The surface that this minibinder covers on the copper chaperone PCu(A)C from Zobellella is a methionine-rich patch of strands and neighboring loops, with some charged side chains among the nonpolar ones. All structures and outcomes described here are computational predictions, and none has been checked in the lab.

The target's sequence: MKKLGYFFGLVLLSGAGWAQVGVSEGYVRATPPMGPNTAAFMRLQNSGEQERALVAVLSPQAEKVELHTVLEQDGVMQMREVERIAVPAGETVSLQPGGLHIMLLGVKQPLAEGDEVSLELRWDNGDTEQLTLPVKDIRHQAQAAHGQHH

The starting binder, 94 residues long: QSFAEALSSGNYNLTDEEKVEEAIKIMKEELGLTEEEAEEVRRFLEENPEVRKSKAFGTIIVFLLIGFITPEQAAEKLMKLFKKKGLNLPIFRQ

Structure prediction before any mutation:
Amino acid sequence: MKKLGYFFGLVLLSGAGWAQVGVSEGYVRATPPMGPNTAAFMRLQNSGEQERALVAVLSPQAEKVELHTVLEQDGVMQMREVERIAVPAGETVSLQPGGLHIMLLGVKQPLAEGDEVSLELRWDNGDTEQLTLPVKDIRHQAQAAHGQHH
Amino acid sequence: QSFAEALSSGNYNLTDEEKVEEAIKIMKEELGLTEEEAEEVRRFLEENPEVRKSKAFGTIIVFLLIGFITPEQAAEKLMKLFKKKGLNLPIFRQ
């Protein structure tokens, strides 16, 4: 009787890792002086064999969360909501300034460097992913890097 | 409220001169314009109302301020916008 086979059968349930889209370099920008809206940026890496699409994001810290891109027509930039962000199999998609991003609308309290934001990513296959992202003040962070010896 | 908030909300009550002042301040802080470069841009914007009033200019400044484009992206877009009207500053050559 080979009991070792039972344990290897249960380990196959960890195949959820090959369906998971990994997140790296994630942050939320500190809320700007203009009011309660900001954005989350990150890299989405699909190590699986099937395309996945991000279809929703939730945060208890915002009234609404939308998926957006930046379009440019005749030199005019416009933000446009998108229904999904596709991440092809084996590829990485960057959510970054000037492009695709997660828009946090009506952030309930001002966000500053050192704060954290909770996000729940919802994928087209029904999977969810919980993230805690640092809040960054890009202007102050760049200043600190160059003038580190204030 | 700030210039960027006024543009985003559509509630914009600043005079043209106040818009120019705020845009220059943002470009100095985010793009690192020298005082001489800032003065050249100010003069250019005052002489070219179709540029300073354009949606293209306004959205570049707002997106730069809120961090939805990088300083490098903003400089490239401003370079294209200003070169069509003959302004070619060193910061915009790249």

At the outset, the binder's fifth helix and the loop after it supply most of the interface, lying against target residues that include Val76, Met77, Met79 and Met103. Its first helix reaches the target's Met34. Each design below introduces one or more mutations into the reference, meaning the best binder so far.

What does p.Ile66Phe do in the binder's fifth helix?

Prediction: The predicted effect is positive, and this design becomes the reference. Like isoleucine, phenylalanine rests against target Pro32 and hydrogen-bonds through its backbone to target Arg29. The pose shifts, however, bringing binder Phe3 onto the target's Asn37 and Met103, and binder Leu7 onto its Met79. The benefit may come from this closer engagement of the first helix.

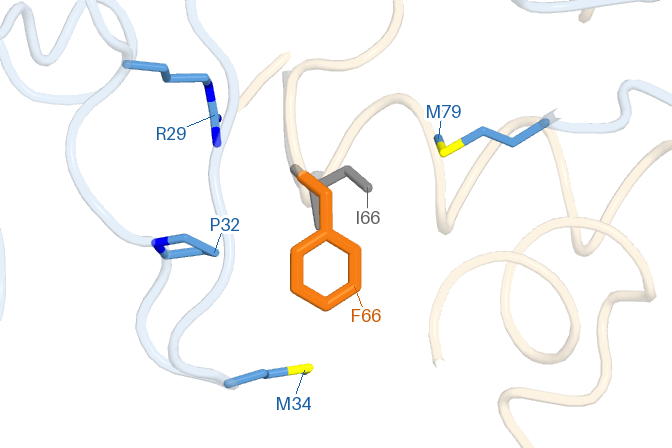
The p.Ile66Phe site, with the old side chain in gray, the new one in orange and target Arg29, Pro32, Met34 and Met79 in blue. Throughout, dashed lines are the polar contacts of just the one model drawn; a bond that most other predictions lack is treated as absent in the text.

How does p.Phe68His fare in the loop after that helix?

Prediction: The effect is negative, so phenylalanine stays. Its ring lies against target Ala39, Met79 and Met103, while its backbone hydrogen-bonds to that of target Gly98. With histidine, the binder cannot be placed reliably. A more polar ring probably suits this greasy patch less well.

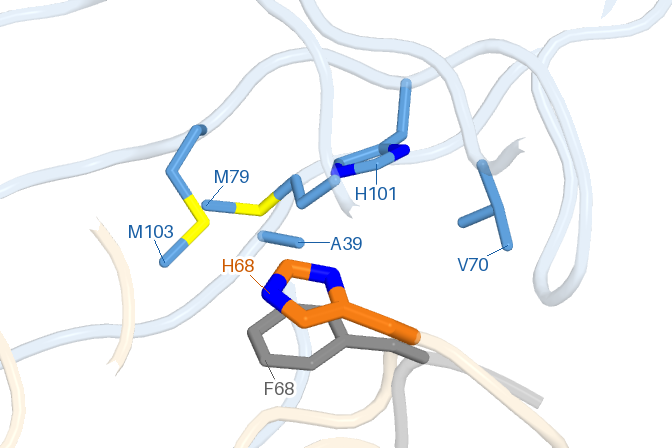
The p.Phe68His mutation beside target Ala39, Val70, Met79, His101 and Met103.

What about p.Tyr12Leu, in a loop near the binder's N terminus?

Prediction: The effect is neutral, and the reference stands. Tyrosine sits against target Met34, which leucine only grazes. Elsewhere, binder Thr59 gains a hydrogen bond to the backbone of target Met77, perhaps offsetting the lost packing.

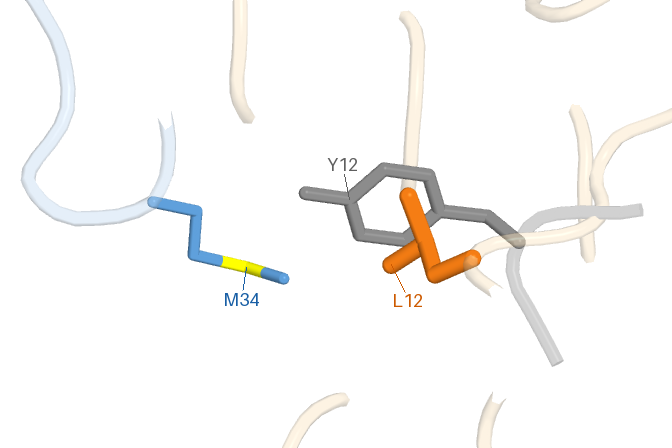
A view of p.Tyr12Leu with target Met34.

Back in the fifth helix, what follows from p.Phe66Val?

Prediction: Valine has a negative predicted effect and is not kept. Both the contact with target Pro32 and the backbone hydrogen bond to target Arg29 survive, so the contacts alone do not explain the result. The smaller side chain may simply cover the proline less fully.

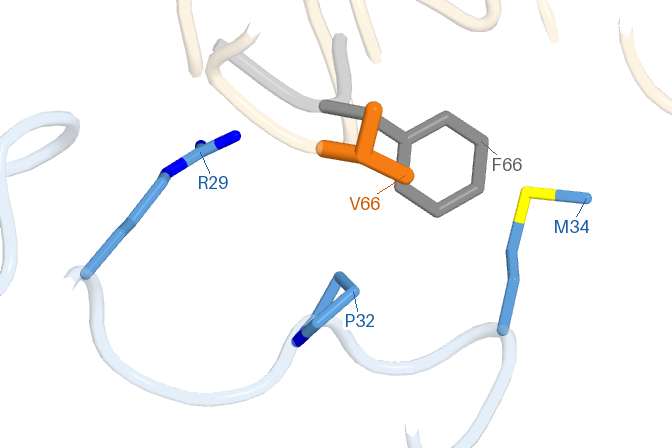
The p.Phe66Val site with target Arg29, Pro32 and Met34.

What happens with p.Gln73Met in the sixth helix?

Prediction: There is essentially no change, and glutamine remains. Its hydrogen bond to the backbone of target Pro97 gives way to methionine packing against target Gly98, while binder Leu65 loses touch with target Met34. The new nonpolar contact seems to roughly repay these losses.

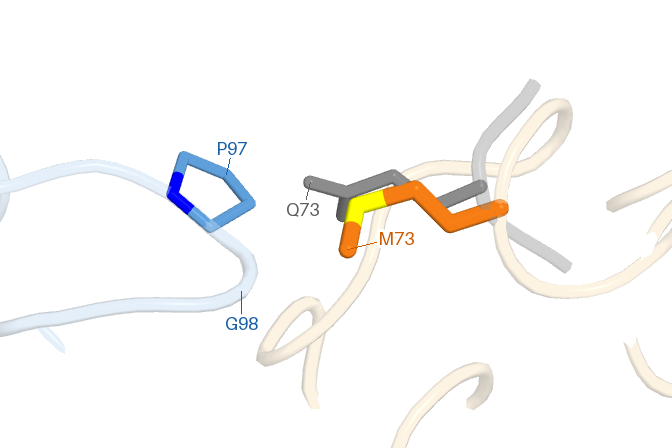
Target Pro97 and Gly98 next to p.Gln73Met.

How does the interface respond to p.Phe68Met?

Prediction: The outcome is neutral, leaving the reference as it is. Methionine preserves the contacts with target Met79 and Met103 and the backbone bond to target Gly98, and exchanges the target's Ala39 for its His101. Binder Phe3 leaves target Asn37. This suggests that a flexible hydrophobic chain can stand in for the ring in this loop.

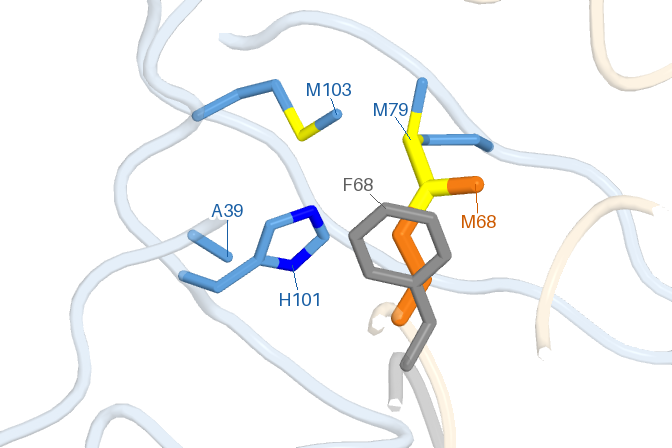
The p.Phe68Met mutation among target Ala39, Met79, His101 and Met103.

What is the combined effect of p.Glu30Asp/p.Phe63Asp/p.Phe68Leu?

Prediction: It is strongly negative, and the design is dropped. In the reference, Glu30 in the second helix forms a salt bridge with target Arg139, Phe63 in the fifth lies across target Val70, Met77, Gln78 and Met79, and Phe68 covers its nonpolar patch. The mutant has no dependable pose. Placing a charge at position 63 is a plausible cause, though this design cannot separate the mutations.

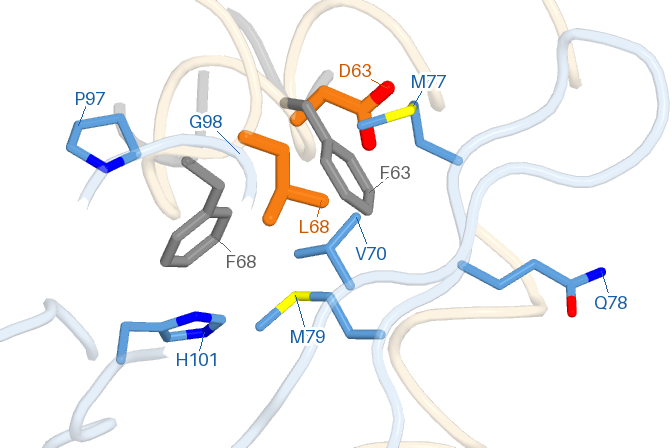
The p.Phe63Asp/p.Phe68Leu sites with target Val70, Met77, Gln78, Met79, Pro97, Gly98 and His101.

Where does p.Ser8Leu/p.Ala56Leu/p.Thr59Met lead?

Prediction: The predicted effect is strongly negative, so none is retained. Ser8 in the binder's first helix originally meets target Gln78, while Ala56 and Thr59 in the fifth brush the target's stretch from Gly75 to Met77. No trustworthy arrangement emerges after the change. All three side chains grow, so crowding is a reasonable guess.

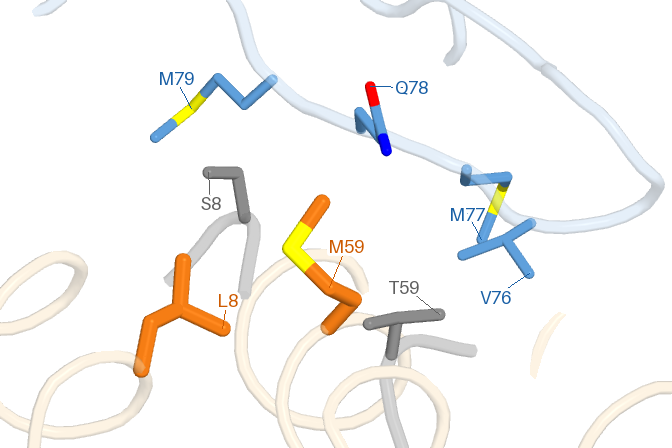
A view of p.Ser8Leu/p.Thr59Met with target Val76, Met77, Gln78 and Met79.

And what of p.Glu29Asp/p.Ala56Ser/p.Ile69Phe?

Prediction: This combination comes out negative and is set aside. Beforehand, binder Glu29 in the second helix has no stable partner on the target, Ala56 skims target Gly75 and Val76, and the loop residue Ile69 leans on target Met77. The mutant's placement is too uncertain to show which substitution matters.

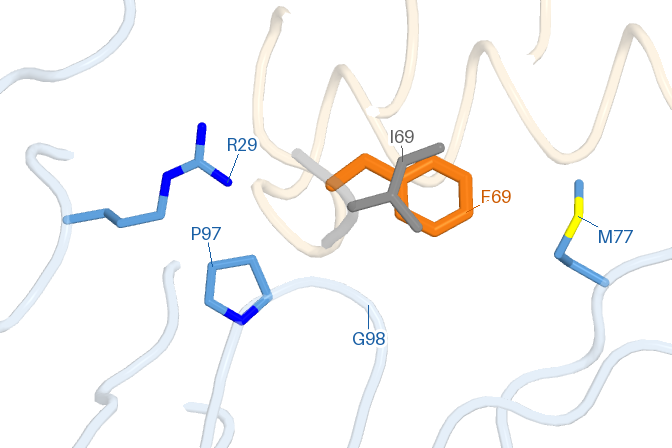
The p.Ile69Phe site with target Arg29, Met77, Pro97 and Gly98.

What does p.Leu31Lys do in the second helix?

Prediction: Its predicted effect is strongly positive, making this the new reference. Neither leucine nor lysine holds a lasting contact with the target. Elsewhere, binder Thr59 gains a hydrogen bond to the backbone of target Met77, and the backbone bond to target Arg29 passes from binder Leu65 to Gly67. The benefit is presumably indirect, perhaps a change in how the helices settle together.

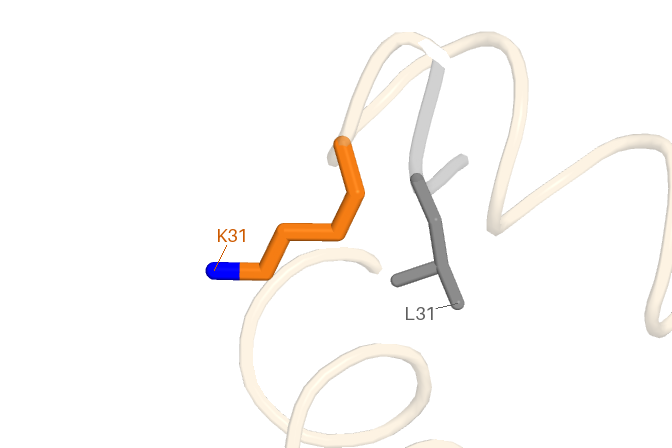
The p.Leu31Lys site, with the old binder laid onto the new pose and no target residue near enough to draw.

How does p.Thr59Ser fare in the fifth helix?

Prediction: The effect is negative, and the reference is unchanged. Serine still touches target Met77 and hydrogen-bonds to its backbone. Binder Leu14 and Glu30 even gain contacts with target Met34 and Arg139, respectively. The side chain loses a methyl group, but the contacts offer no clear reason for the decline.

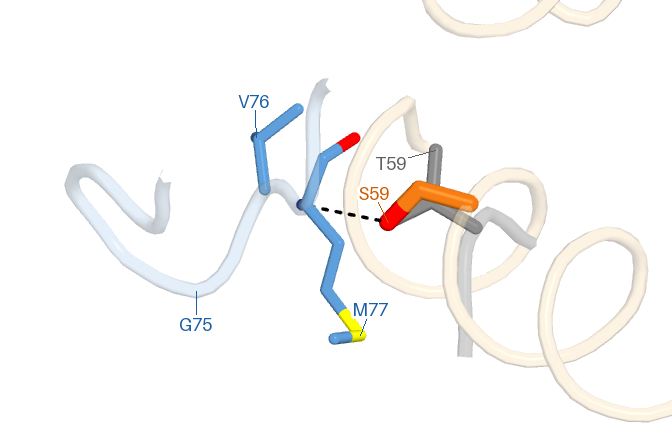
Target Gly75, Val76 and Met77 around p.Thr59Ser.

What comes of p.Phe66Trp?

Prediction: A strongly negative effect rules this design out. Phenylalanine in the current reference touches both Pro32 and Met34 of the target, whereas tryptophan keeps only Pro32. The binder shifts, with its Ala4 and Leu7 leaving target Met79 as its Phe3 arrives there. The double ring may be too bulky for the previous fit.

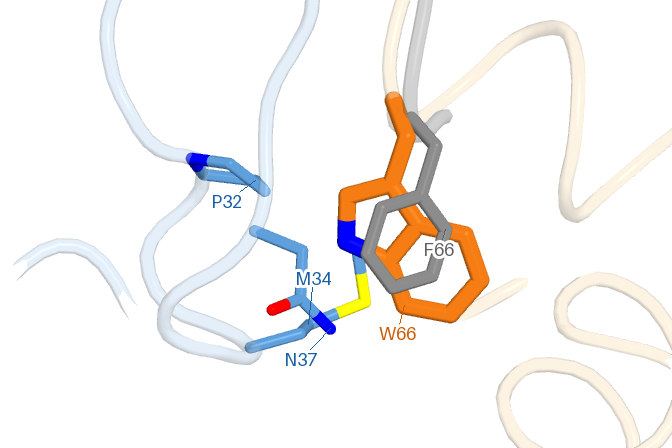
The p.Phe66Trp mutation beside target Pro32, Met34 and Asn37.

What happens with p.Phe63Glu, in the same helix?

Prediction: The predicted effect is strongly negative, and phenylalanine stays. With glutamate replacing the ring that spans target Val70, Met77, Gln78 and Met79, no convincing complex is found. A carboxylate is costly to strip of water, and this largely nonpolar surface probably offers little in return. That also fits the earlier combination containing Asp63.

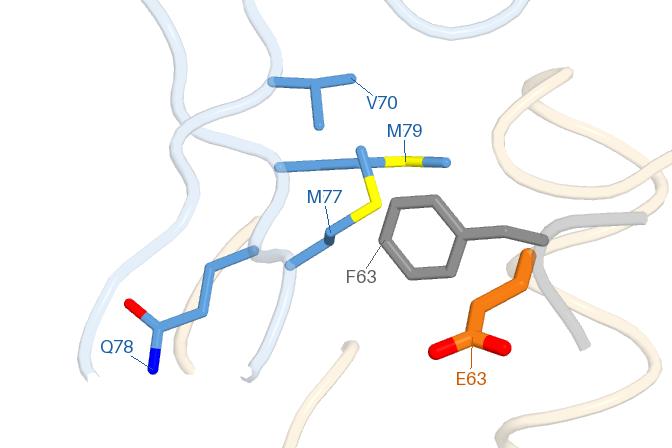
A view of p.Phe63Glu with target Val70, Met77, Gln78 and Met79.

How does p.Phe66Thr compare with the reference?

Prediction: The result is strongly negative, so it is discarded. Threonine makes only glancing contact with target Pro32 and Ile138, where phenylalanine covers Pro32 and Met34. New contacts elsewhere, including a salt bridge from binder Glu29 to target Arg139, do not compensate. Threonine seems too small and polar for this spot.

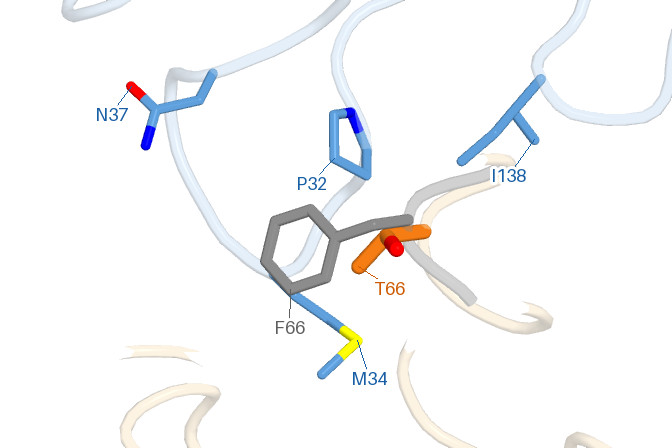
The p.Phe66Thr site with target Pro32, Met34, Asn37 and Ile138.

What do the mutations p.Ser8Val/p.Lys55Met/p.Thr59Phe do together?

Prediction: Their effect is strongly negative, and none carries forward. Binder position 8 loses its light touch on the target, and position 55 comes away from target Val76. Phe59 lies against target Val76 and Met77 but lacks the hydroxyl to bond with the latter's backbone. The pose also shifts, so blame cannot be assigned to any one change.

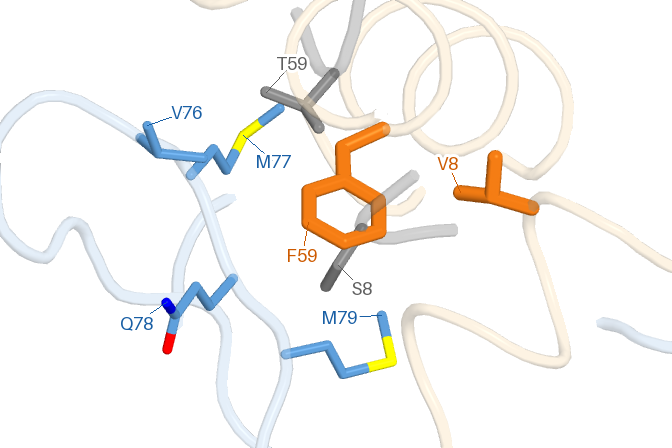
Target Val76, Met77, Gln78 and Met79 alongside p.Ser8Val/p.Thr59Phe.

In the sixth helix, what follows from p.Gln73Ile?

Prediction: Isoleucine has a strongly negative predicted effect and is rejected. It touches target Pro97 in place of glutamine's hydrogen bond, and the binder moves. Since methionine gives up the same bond without penalty in an earlier reference, the trouble may be isoleucine's shape, which branches close to the backbone.

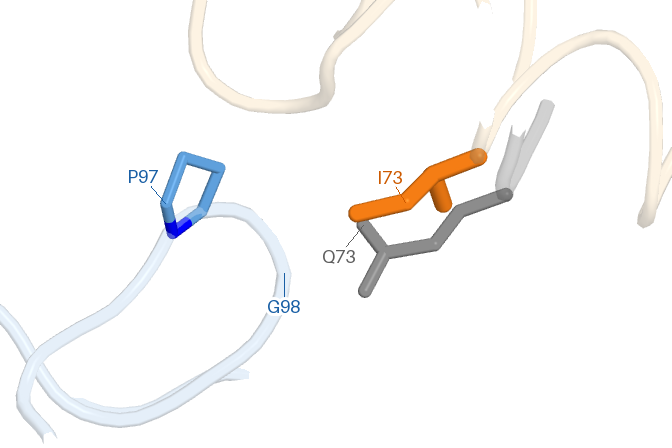
The p.Gln73Ile mutation next to target Pro97 and Gly98.

What about p.Thr70Trp, in the loop before that helix?

Prediction: The effect is strongly negative, and threonine remains. Thr70 rests on target Pro97, whereas Trp70 makes a backbone hydrogen bond to target Arg29 with the binder docked differently. There is probably too little room for an indole ring in the original arrangement.

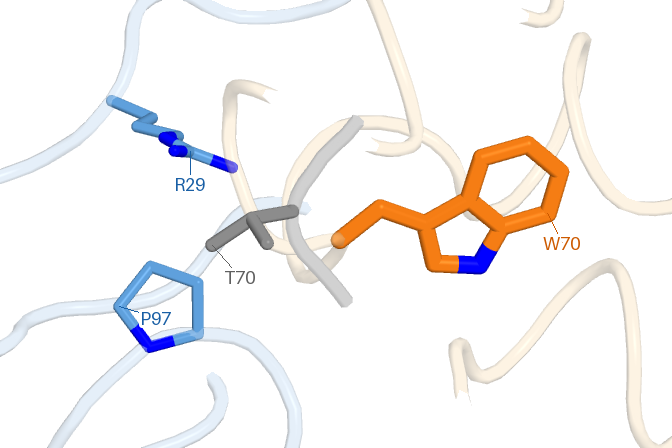
A view of p.Thr70Trp with target Arg29 and Pro97.

How does p.Arg52Lys/p.Thr59Ser/p.Phe68Leu fare?

Prediction: The predicted effect is positive, and all three enter the reference. Position 52, in the fourth helix, has no persistent target contact before or after. Ser59 keeps the hydrogen bond to target Met77. Leu68 keeps the backbone bond to target Gly98 but lies against target His101 instead of Ala39, Met79 and Met103. Binder Phe3 gains target Met79, and binder Ser8 bonds to the backbone of target Met77. Meanwhile, binder Ile60 and Ile69 leave that methionine, and binder Gly67 loses its bond to target Arg29. Ser59 alone is unfavorable, so context appears to matter, and no single mutation can take the credit.

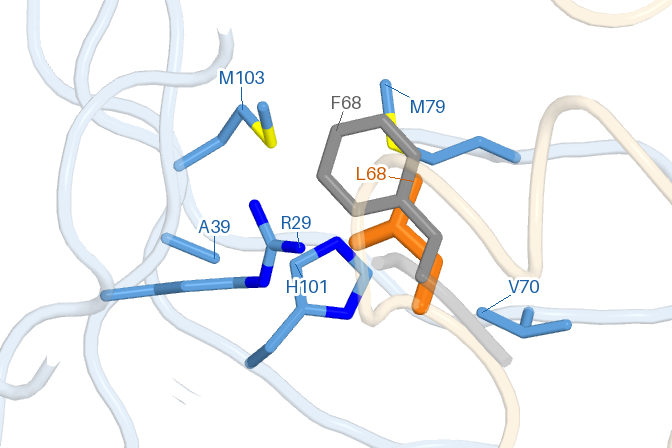
The p.Phe68Leu site with target Arg29, Ala39, Val70, Met79, His101 and Met103.

The best design overall therefore carries p.Leu31Lys/p.Arg52Lys/p.Thr59Ser/p.Ile66Phe/p.Phe68Leu. Relative to the start, the predicted effect is strongly positive, and the interface is modelled with confidence.

Its sequence: QSFAEALSSGNYNLTDEEKVEEAIKIMKEEKGLTEEEAEEVRRFLEENPEVKKSKAFGSIIVFLLFGLITPEQAAEKLMKLFKKKGLNLPIFRQ

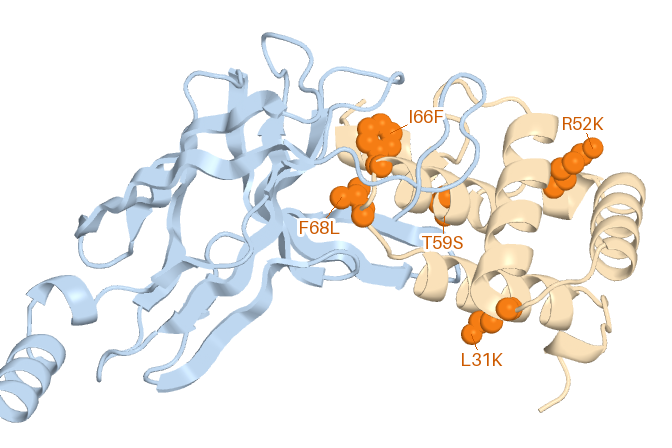
The whole final complex, with the target in pale blue, the binder in pale orange and side chains that differ from the start as orange spheres.

For this target, the predictions favor well-sized hydrophobic side chains over the methionines. Binder Phe63 covers target Met77 and Met79, with Phe3, Ala4 and Leu7 of the first helix joining it on Met79. At binder position 66, facing target Pro32 and Met34, phenylalanine does better than isoleucine, valine, threonine or tryptophan. Position 68 accepts phenylalanine, methionine or, in the final combination, leucine.

The favored design adds polar anchors: small hydroxyl residues at binder positions 8 and 59 bond to the backbone of target Met77, the backbones of binder Leu65 and Leu68 bond to target Arg29 and Gly98, and binder Lys77 pairs with target Glu72. Away from direct contact, lysine is preferred to leucine at binder position 31. The predictions argue against an acidic residue at 63, histidine at 68, tryptophan at 70, isoleucine at 73, and combinations that enlarge both 8 and 59.